# Fitting a minibinder to the sheet edge of a PaaI family thioesterase

The surface in question, on a PaaI family thioesterase from Campylobacterales, ran along an exposed beta strand and spread onto a neighbouring helix and loops. It offered free backbone groups, hydrophobic patches and scattered charges. A 73-residue minibinder covered it chiefly with its third strand and second helix. All structures and binding outcomes described here were computed, and none was measured.

The target sequence: MERETETVTLAEEDTHHLEETLHTHLQIQRNHSYEILTLENGHARVRMQTKLSEQIDESAYIYEASLFSCANFCAVASVNEKDSHLISARIDFLDPVRVEDESVLFEATATTTSSGKKHIDVVGTVRGIVVFESSFVTIKLDNRSLLKED

The starting binder: HRITIFIVFDDDDDDDDDVRATATVSVEPDGRRSVDFHADIDDDDDDDDIRAVANRLNYLIALAFALAWALRR

This is the structural model for those sequences.
């Protein structure tokens, strides 16, 4: 099924409504072949396939920036708001990821802080083993002129 | 031994000398790596200033990962 601009259903899972709920970063999704498995308010799951083009060199390890890119996409998807911007992130690379691992599953859980910013935890796993941990903070800018006095 | 690299990106059109964005790359003795990014956002910054700082954080992220990769043995 080739639905590069409009995607209702991509897999056997019940994912037929995911494209209509993603409001941001659509070009990144199309350009990187990230597989969205879950997209709910405050929660997203995204699978990244490990490809030879992602390895550092002959070592068959995946470049850490590629892991971050997918984790960041997953975090942004979990918030799913236009004009949302990353202002802070902490990332821990716990174990190396190799091409032979085939895929990494990223799972994002977002909460709203008392200041109205979003805090998103993203965990990356390979066959259930945690290899990547992160936290992100984002801020949404629309209507800020109405809230500047706070 | 823990190795920490601190990277600073300061906007030259800032009306103060405040640091606008930072990145820290740390390598633990066991070889694990961590990266920490932060954009310094004031409460009275307008939306366009916040967008500019956040966009520069993306550039700083790319530099931090390039540095972390270059420091690999």
């Amino acid at each position: 099924m080739e639905r590069e601009t409009e995607t209702v259903t991509l897999a056997e899972e019940d994912t037929h409504h995911l494209e209509e709920t993603l409001h941001t970063h659509l070009q990144i999704q199309r350009n990187h072949s990230y597989e969205i498995l879950t997209l709910e308010n405050g929660h997203a799951r995204v699978r990244m396939q490990t490809k030879l083009s992602e390895q550092i060199d002959e070592s068959a390890y995946i470049y850490e920036a590629s892991l971050f890119s997918c984790a960041n996409f997953c975090a942004v998807a979990s918030v799913n708001e236009k004009d949302s911007h990353l202002i802070s992130a902490r990332i821990d690379f716990l174990d190396p990821v190799r091409v032979e691992d085939e895929s990494v599953l990223f799972e994002a859980t977002a909460t709203t802080t008392s200041s109205g910013k979003k805090h998103i935890d993203v965990v990356g796993t390979v066959r259930g083993i945690v290899v990547f941990e992160s936290s992100f903070v984002t801020i949404k800018l629309d209507n800020r002129s109405l809230l500047k006095e706070d | 031994h823990r190795i920490t690299i601190f990277i600073v990106f300061d906007d030259d059109d800032d009306d103060d000398d405040d640091v606008r964005a930072t990145a820290t790359v740390s390598v633990e003795p066991d070889g694990r790596r961590s990266v920490d990014f932060h954009a310094d956002i004031d409460d009275d910054d307008d939306d366009d200033d916040i967008r500019a700082v956040a966009n520069r954080l993306n550039y700083l992220i790319a530099l931090a990962f390039a540095l972390a990769w270059a420091l690999r043995r």

Each mutant carried two substitutions in the binder and was compared with the working design, the best one up to that point.

## The paired strand and the helix beside it

The first mutant combined F37L and L57V. On the binder's strand, F37 had rested against the target's I91 and made backbone hydrogen bonds to S88 and A89, while L57 on the helix had touched the target's I87. The modelled interface deteriorated. L37 kept the backbone bonds but packed against the target's A89, and V57 met L86. Both side chains were smaller and probably filled the hydrophobic space less well.

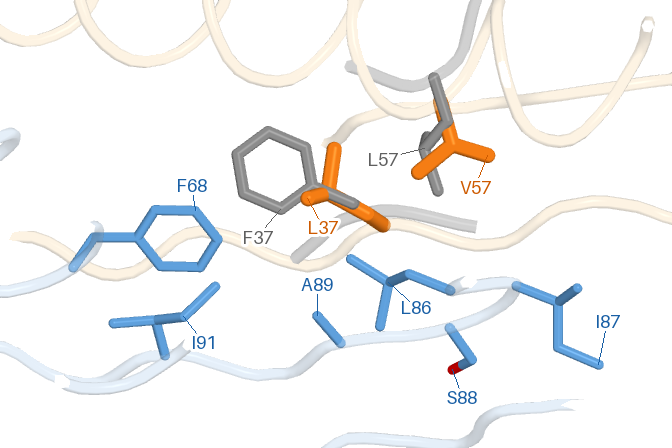
F37L and L57V near the target's F68, I87, A89 and I91, with old side chains in gray, new ones in orange and target residues in blue. Only one of the repeated predictions is pictured each time, with dashes for its possible hydrogen bonds; the text follows the consensus of the predictions, so the two can differ.

D36E lengthened a strand residue that formed a salt bridge with the target's R90, and R56M replaced a helix residue with no lasting target contact. The modelled interface held steady, and the working design was kept. E36 made the same salt bridge, suggesting that the flexible arginine could reach either acid, and M56 stayed clear of the target.

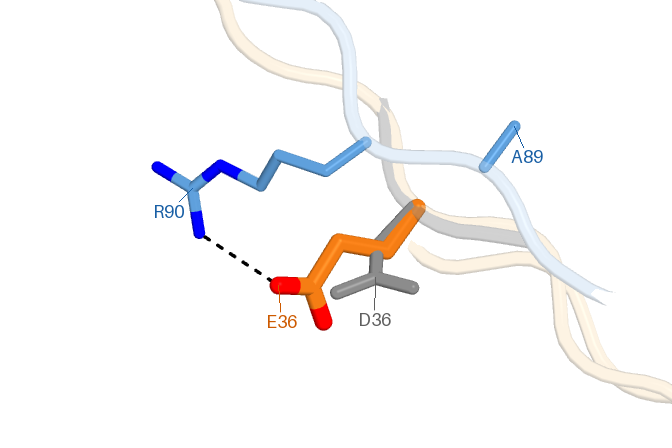
D36E beside the target's A89 and R90.

Next came D46A, at a loop position without a stable contact, and R51F, which removed a helix arginine that paired with the target's D83 and leaned on L141. The modelled interface deteriorated sharply, leaving no reliable binding arrangement. A rigid aromatic ring may have suited this partly polar spot poorly, though the loop substitution could also have been responsible.

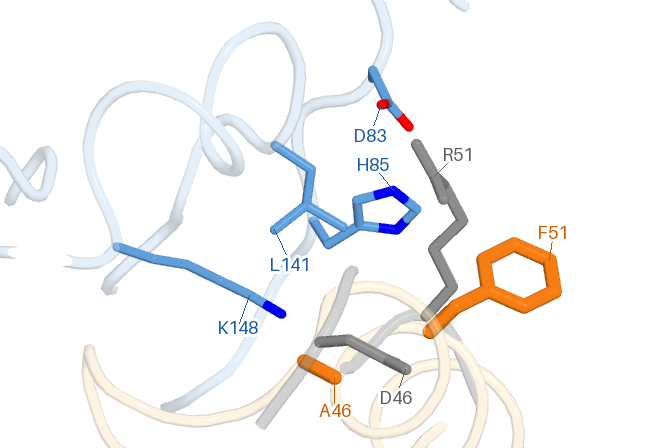
R51F and D46A laid onto the working design's pose, near the target's D83, H85 and L141.

S34Y and V35S altered adjacent strand residues. S34 had lain against the target's D92, and V35 had shared a backbone hydrogen bond with I91. A large deterioration followed, and the modelled complex could not be placed with confidence. Serine can make the same backbone bond but favors strands less than valine does, so a looser strand was one possible cause, and crowding by tyrosine another.

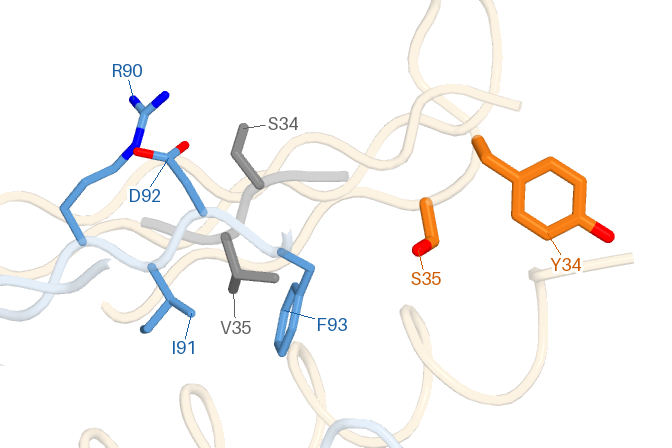
S34Y and V35S laid onto the working design's pose, along the target's R90 to F93.

D36E, at the salt bridge with the target's R90, was then paired with L63V, at a helix position that made no consistent contact. There was little change in the modelled interface. The salt bridge survived and V63 found no partner, as might be expected of conservative replacements.

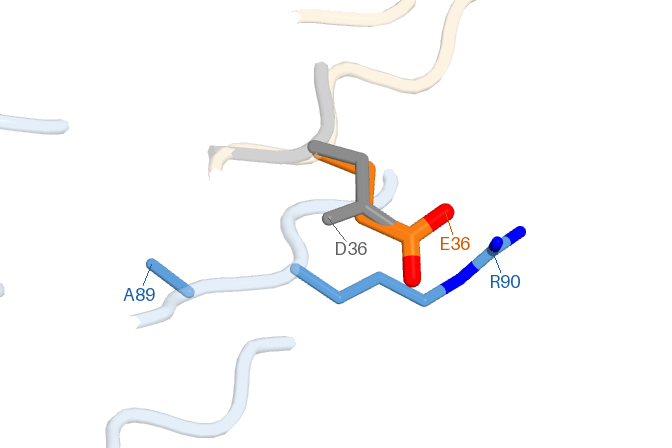
D36E with the target's A89 and R90.

## The connecting loop and the area around the target's I87

In the loop after the binder's strand, I41Q replaced a residue that sat against the target's I87, and D44A replaced one with no regular contact. The modelled interface deteriorated badly, with no trustworthy placement for the binder. A polar amide would plausibly cover I87 less well than isoleucine, although an effect of D44A on the loop could not be excluded.

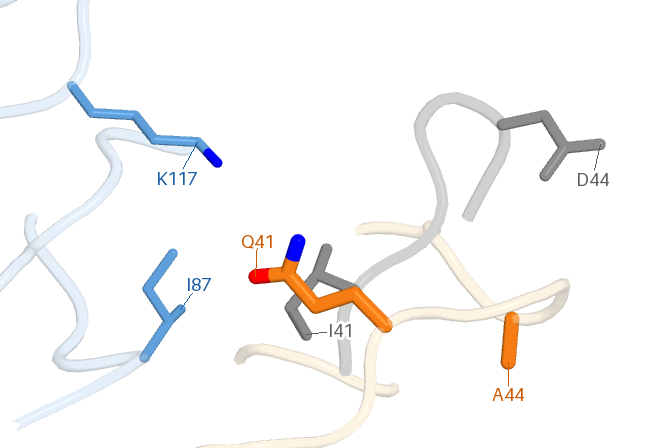
I41Q and D44A near the target's I87 and K117.

Another mutant joined H38E to D47L. H38 had only grazed the target's I87 and S88, whereas D47, early in the helix, had touched L141 and formed a salt bridge with R144. Here the modelled interface deteriorated severely. E38 remained at the margin, and L47 met the target's L141 and S145 but could not pair with R144. The bridge from binder R51 to target D83 also disappeared. Lost charge pairing or the new acid on the strand may have contributed, but the two were not separated.

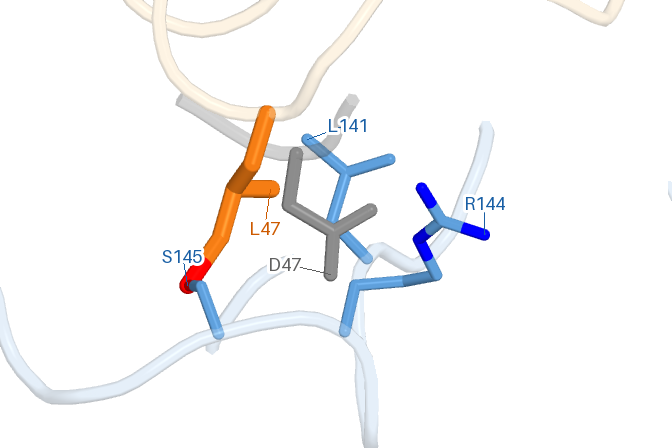
D47L among the target's L141, R144 and S145.

S34A trimmed the serine next to the target's D92, and A39E enlarged an alanine that both packed against I87 and bonded to its backbone. The result was a steep deterioration of the modelled interface, with no dependable pose. Pressing a charged carboxylate against a hydrophobic side chain was a likely cost, though the serine's loss may have added to it.

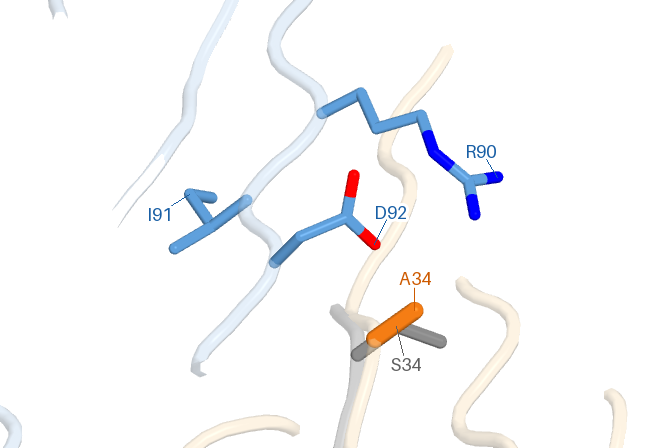
S34A opposite the target's R90, I91 and D92.

H38V changed the histidine that skimmed the target's I87 and S88, while A54L extended a helix alanine touching H85. The modelled interface improved, and this mutant became the working design. V38 settled against the target's S88, and L54 reached both H85 and I87. Binder F37 gained contact with the target's F68, although it lost its hydrogen bond to S88. Valine's preference for strands and leucine's larger hydrophobic surface could both have helped.

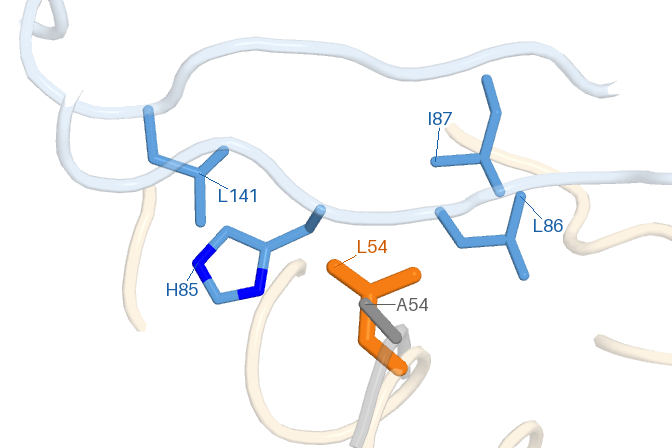
A54L beside the target's H85, I87 and L141.

## The hydrophobic centre

By now binder F37 nestled among the target's F68, L86, S88, A89 and I91. F37W enlarged it, and L54H put a polar ring in place of the leucine covering the target's H85 and I87. The modelled interface deteriorated drastically and no convincing pose remained. Tryptophan may have been too bulky for the pocket, or histidine too polar for the patch.

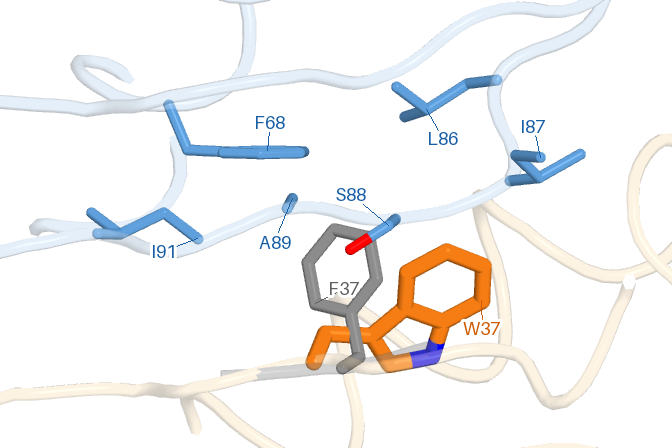
F37W in the space around the target's F68, L86, A89 and I91.

F37L made that same pocket residue smaller, alongside S34A next to the target's D92. This pair brought a plain deterioration in the modelled interface. L37 retained its backbone bond but packed only against the target's A89, and A34 scarcely reached the opposite strand. Both mutants containing F37L had fared worse, which pointed to a need for phenylalanine's broad ring, though neither tested it alone.

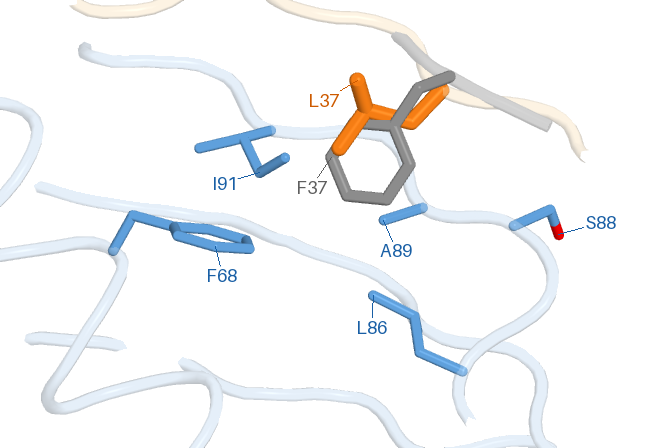
F37L facing the target's F68, L86, A89 and I91.

S34V put a branched side chain beside the target's D92, and L54G removed the side chain lying across H85 and I87. The modelled interface deteriorated so far that the binder's position became uncertain. Glycine would uncover that patch and tends to destabilize helices, a reasonable explanation even if valine's share was unknown.

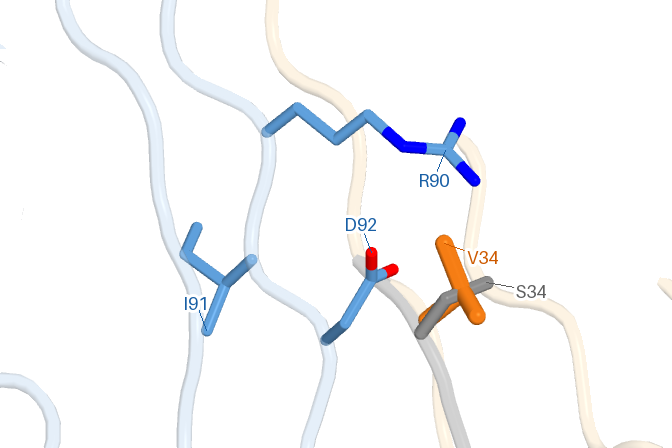
S34V across from the target's R90, I91 and D92.

## The rim and the target's acidic patch

Toward the end of the binder's helix, A66L replaced an alanine that brushed the target's Y63, and W69H replaced a tryptophan that packed against it. The modelled interface was essentially unchanged, so neither substitution was kept. L66 stayed peripheral, while H69 touched the target's I56 and Y63 and hydrogen bonded to E64. The new bond may simply have offset the smaller ring.

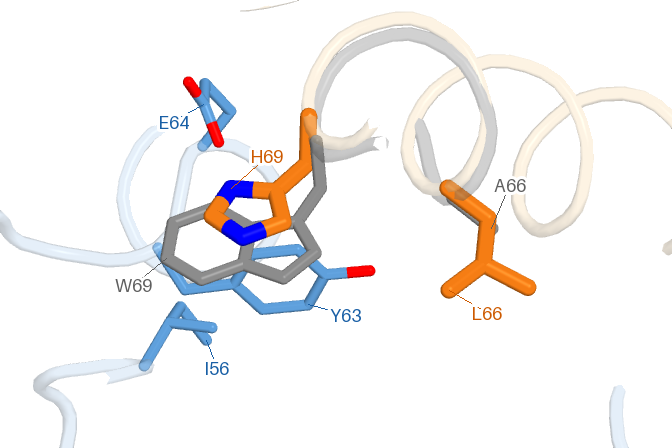
W69H and A66L near the target's I56, Y63 and E64, with the old binder laid onto the new pose.

D16E altered a residue in the binder's first helix with no settled contact, and V38Q replaced the valine against the target's S88. The modelled interface stayed about level, although the pose shifted. Q38 still met S88, E16 remained unengaged, and binder L63 now touched the target's L18 and L22. Position 38 apparently had room for a neutral polar side chain.

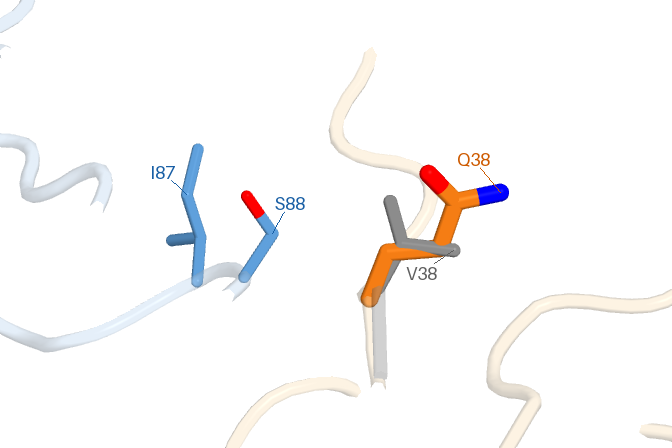
V38Q by the target's I87 and S88, with the old binder laid onto the new pose.

R33V removed a strand arginine that formed a salt bridge with the target's E64 and both packed and bonded with F93. Its companion, D47M, replaced an aspartate that by this stage touched only the target's L141. Again the modelled interface held its ground. V33 kept the F93 contacts, M47 met L141 and S145, and binder R72 took up a salt bridge with E64, perhaps compensating. A hydrophobic residue at 47 was thus tolerable, at least in this setting.

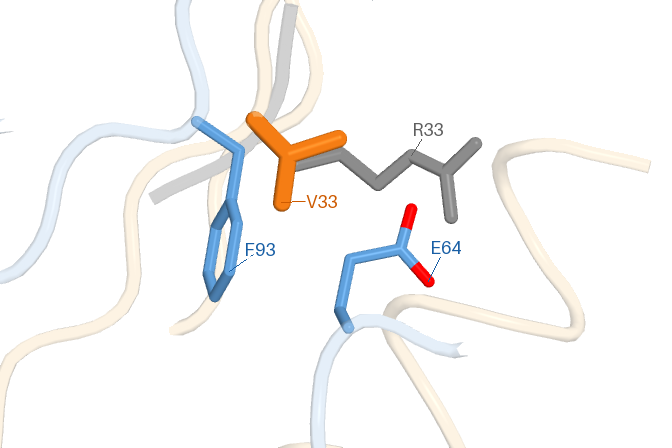
R33V next to the target's E64 and F93.

V19L enlarged a first-helix residue with no persistent target contact, and W69H again replaced the tryptophan on the target's Y63. With this pair the modelled interface improved, giving a new working design. H69 hydrogen bonded to the target's D57 and E64 while staying against Y63, and binder F65 gained contact with I91. Histidine seemed well matched to this acidic rim, but it had brought no gain alongside A66L. L19 made no steady contact, so any contribution from it was probably indirect.

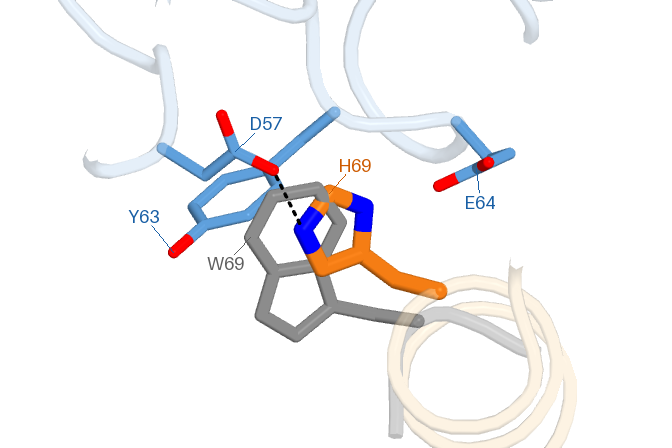
W69H among the target's D57, Y63 and E64, with the old binder laid onto the new pose.

D36E and L63V were tried on this background, where D36 lay against the target's R90 without a salt bridge and L63 touched L10. The modelled interface showed no real change, and the working design stood. E36 stayed against R90 and V63 lost the L10 contact, which apparently mattered little.

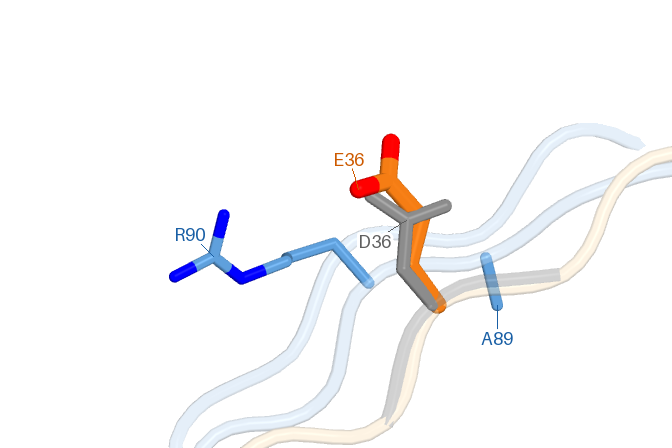
D36E alongside the target's A89 and R90.

## The whole interface

The best design carried V19L, H38V, A54L and W69H. Its modelled interface was confidently predicted and greatly improved over the start. It also paired the binder's first strand with the target's E4 to L10, an extension that none of the substitutions explained through direct contacts.

The final binder: HRITIFIVFDDDDDDDDDLRATATVSVEPDGRRSVDFVADIDDDDDDDDIRAVLNRLNYLIALAFALAHALRR

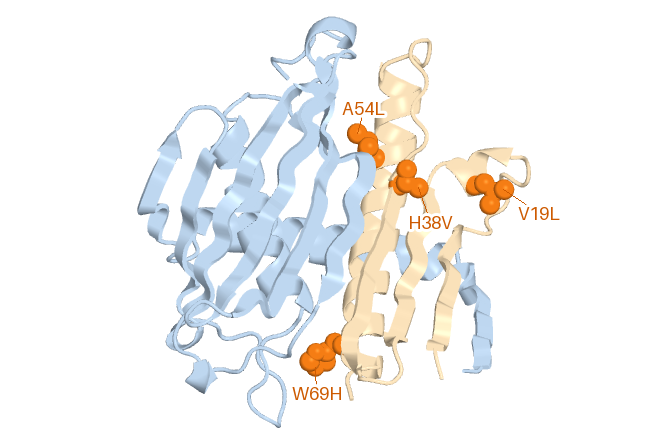
The final complex, with the target in pale blue, the binder in pale orange and side chains that differ from the start as orange spheres.

The predictions favored a binder strand whose positions 33, 35, 37 and 39 bonded to the backbone of the target's F93, I91, A89 and I87. Around it they favored hydrophobic packing: binder F37, I61 and F65 against the target's F68, with a small A39 and leucines at 54 and 57 around I87. At the rim, histidine at 69 suited the target's D57 and E64, at least together with L19. Binder position 36 accepted either acid, 38 accepted valine or glutamine, and 63 accepted leucine or valine.

Since substitutions came in pairs, the warnings were tentative. The predictions disfavored shrinking or enlarging F37, placing charged or polar side chains at 39, 41 or 54, and putting glycine at 54. Every mutant that replaced S34 also fared worse, as did those carrying V35S, R51F or H38E. Overall, they favored an intact strand pairing with closely fitted hydrophobic side chains at the centre and polar partners at the edge.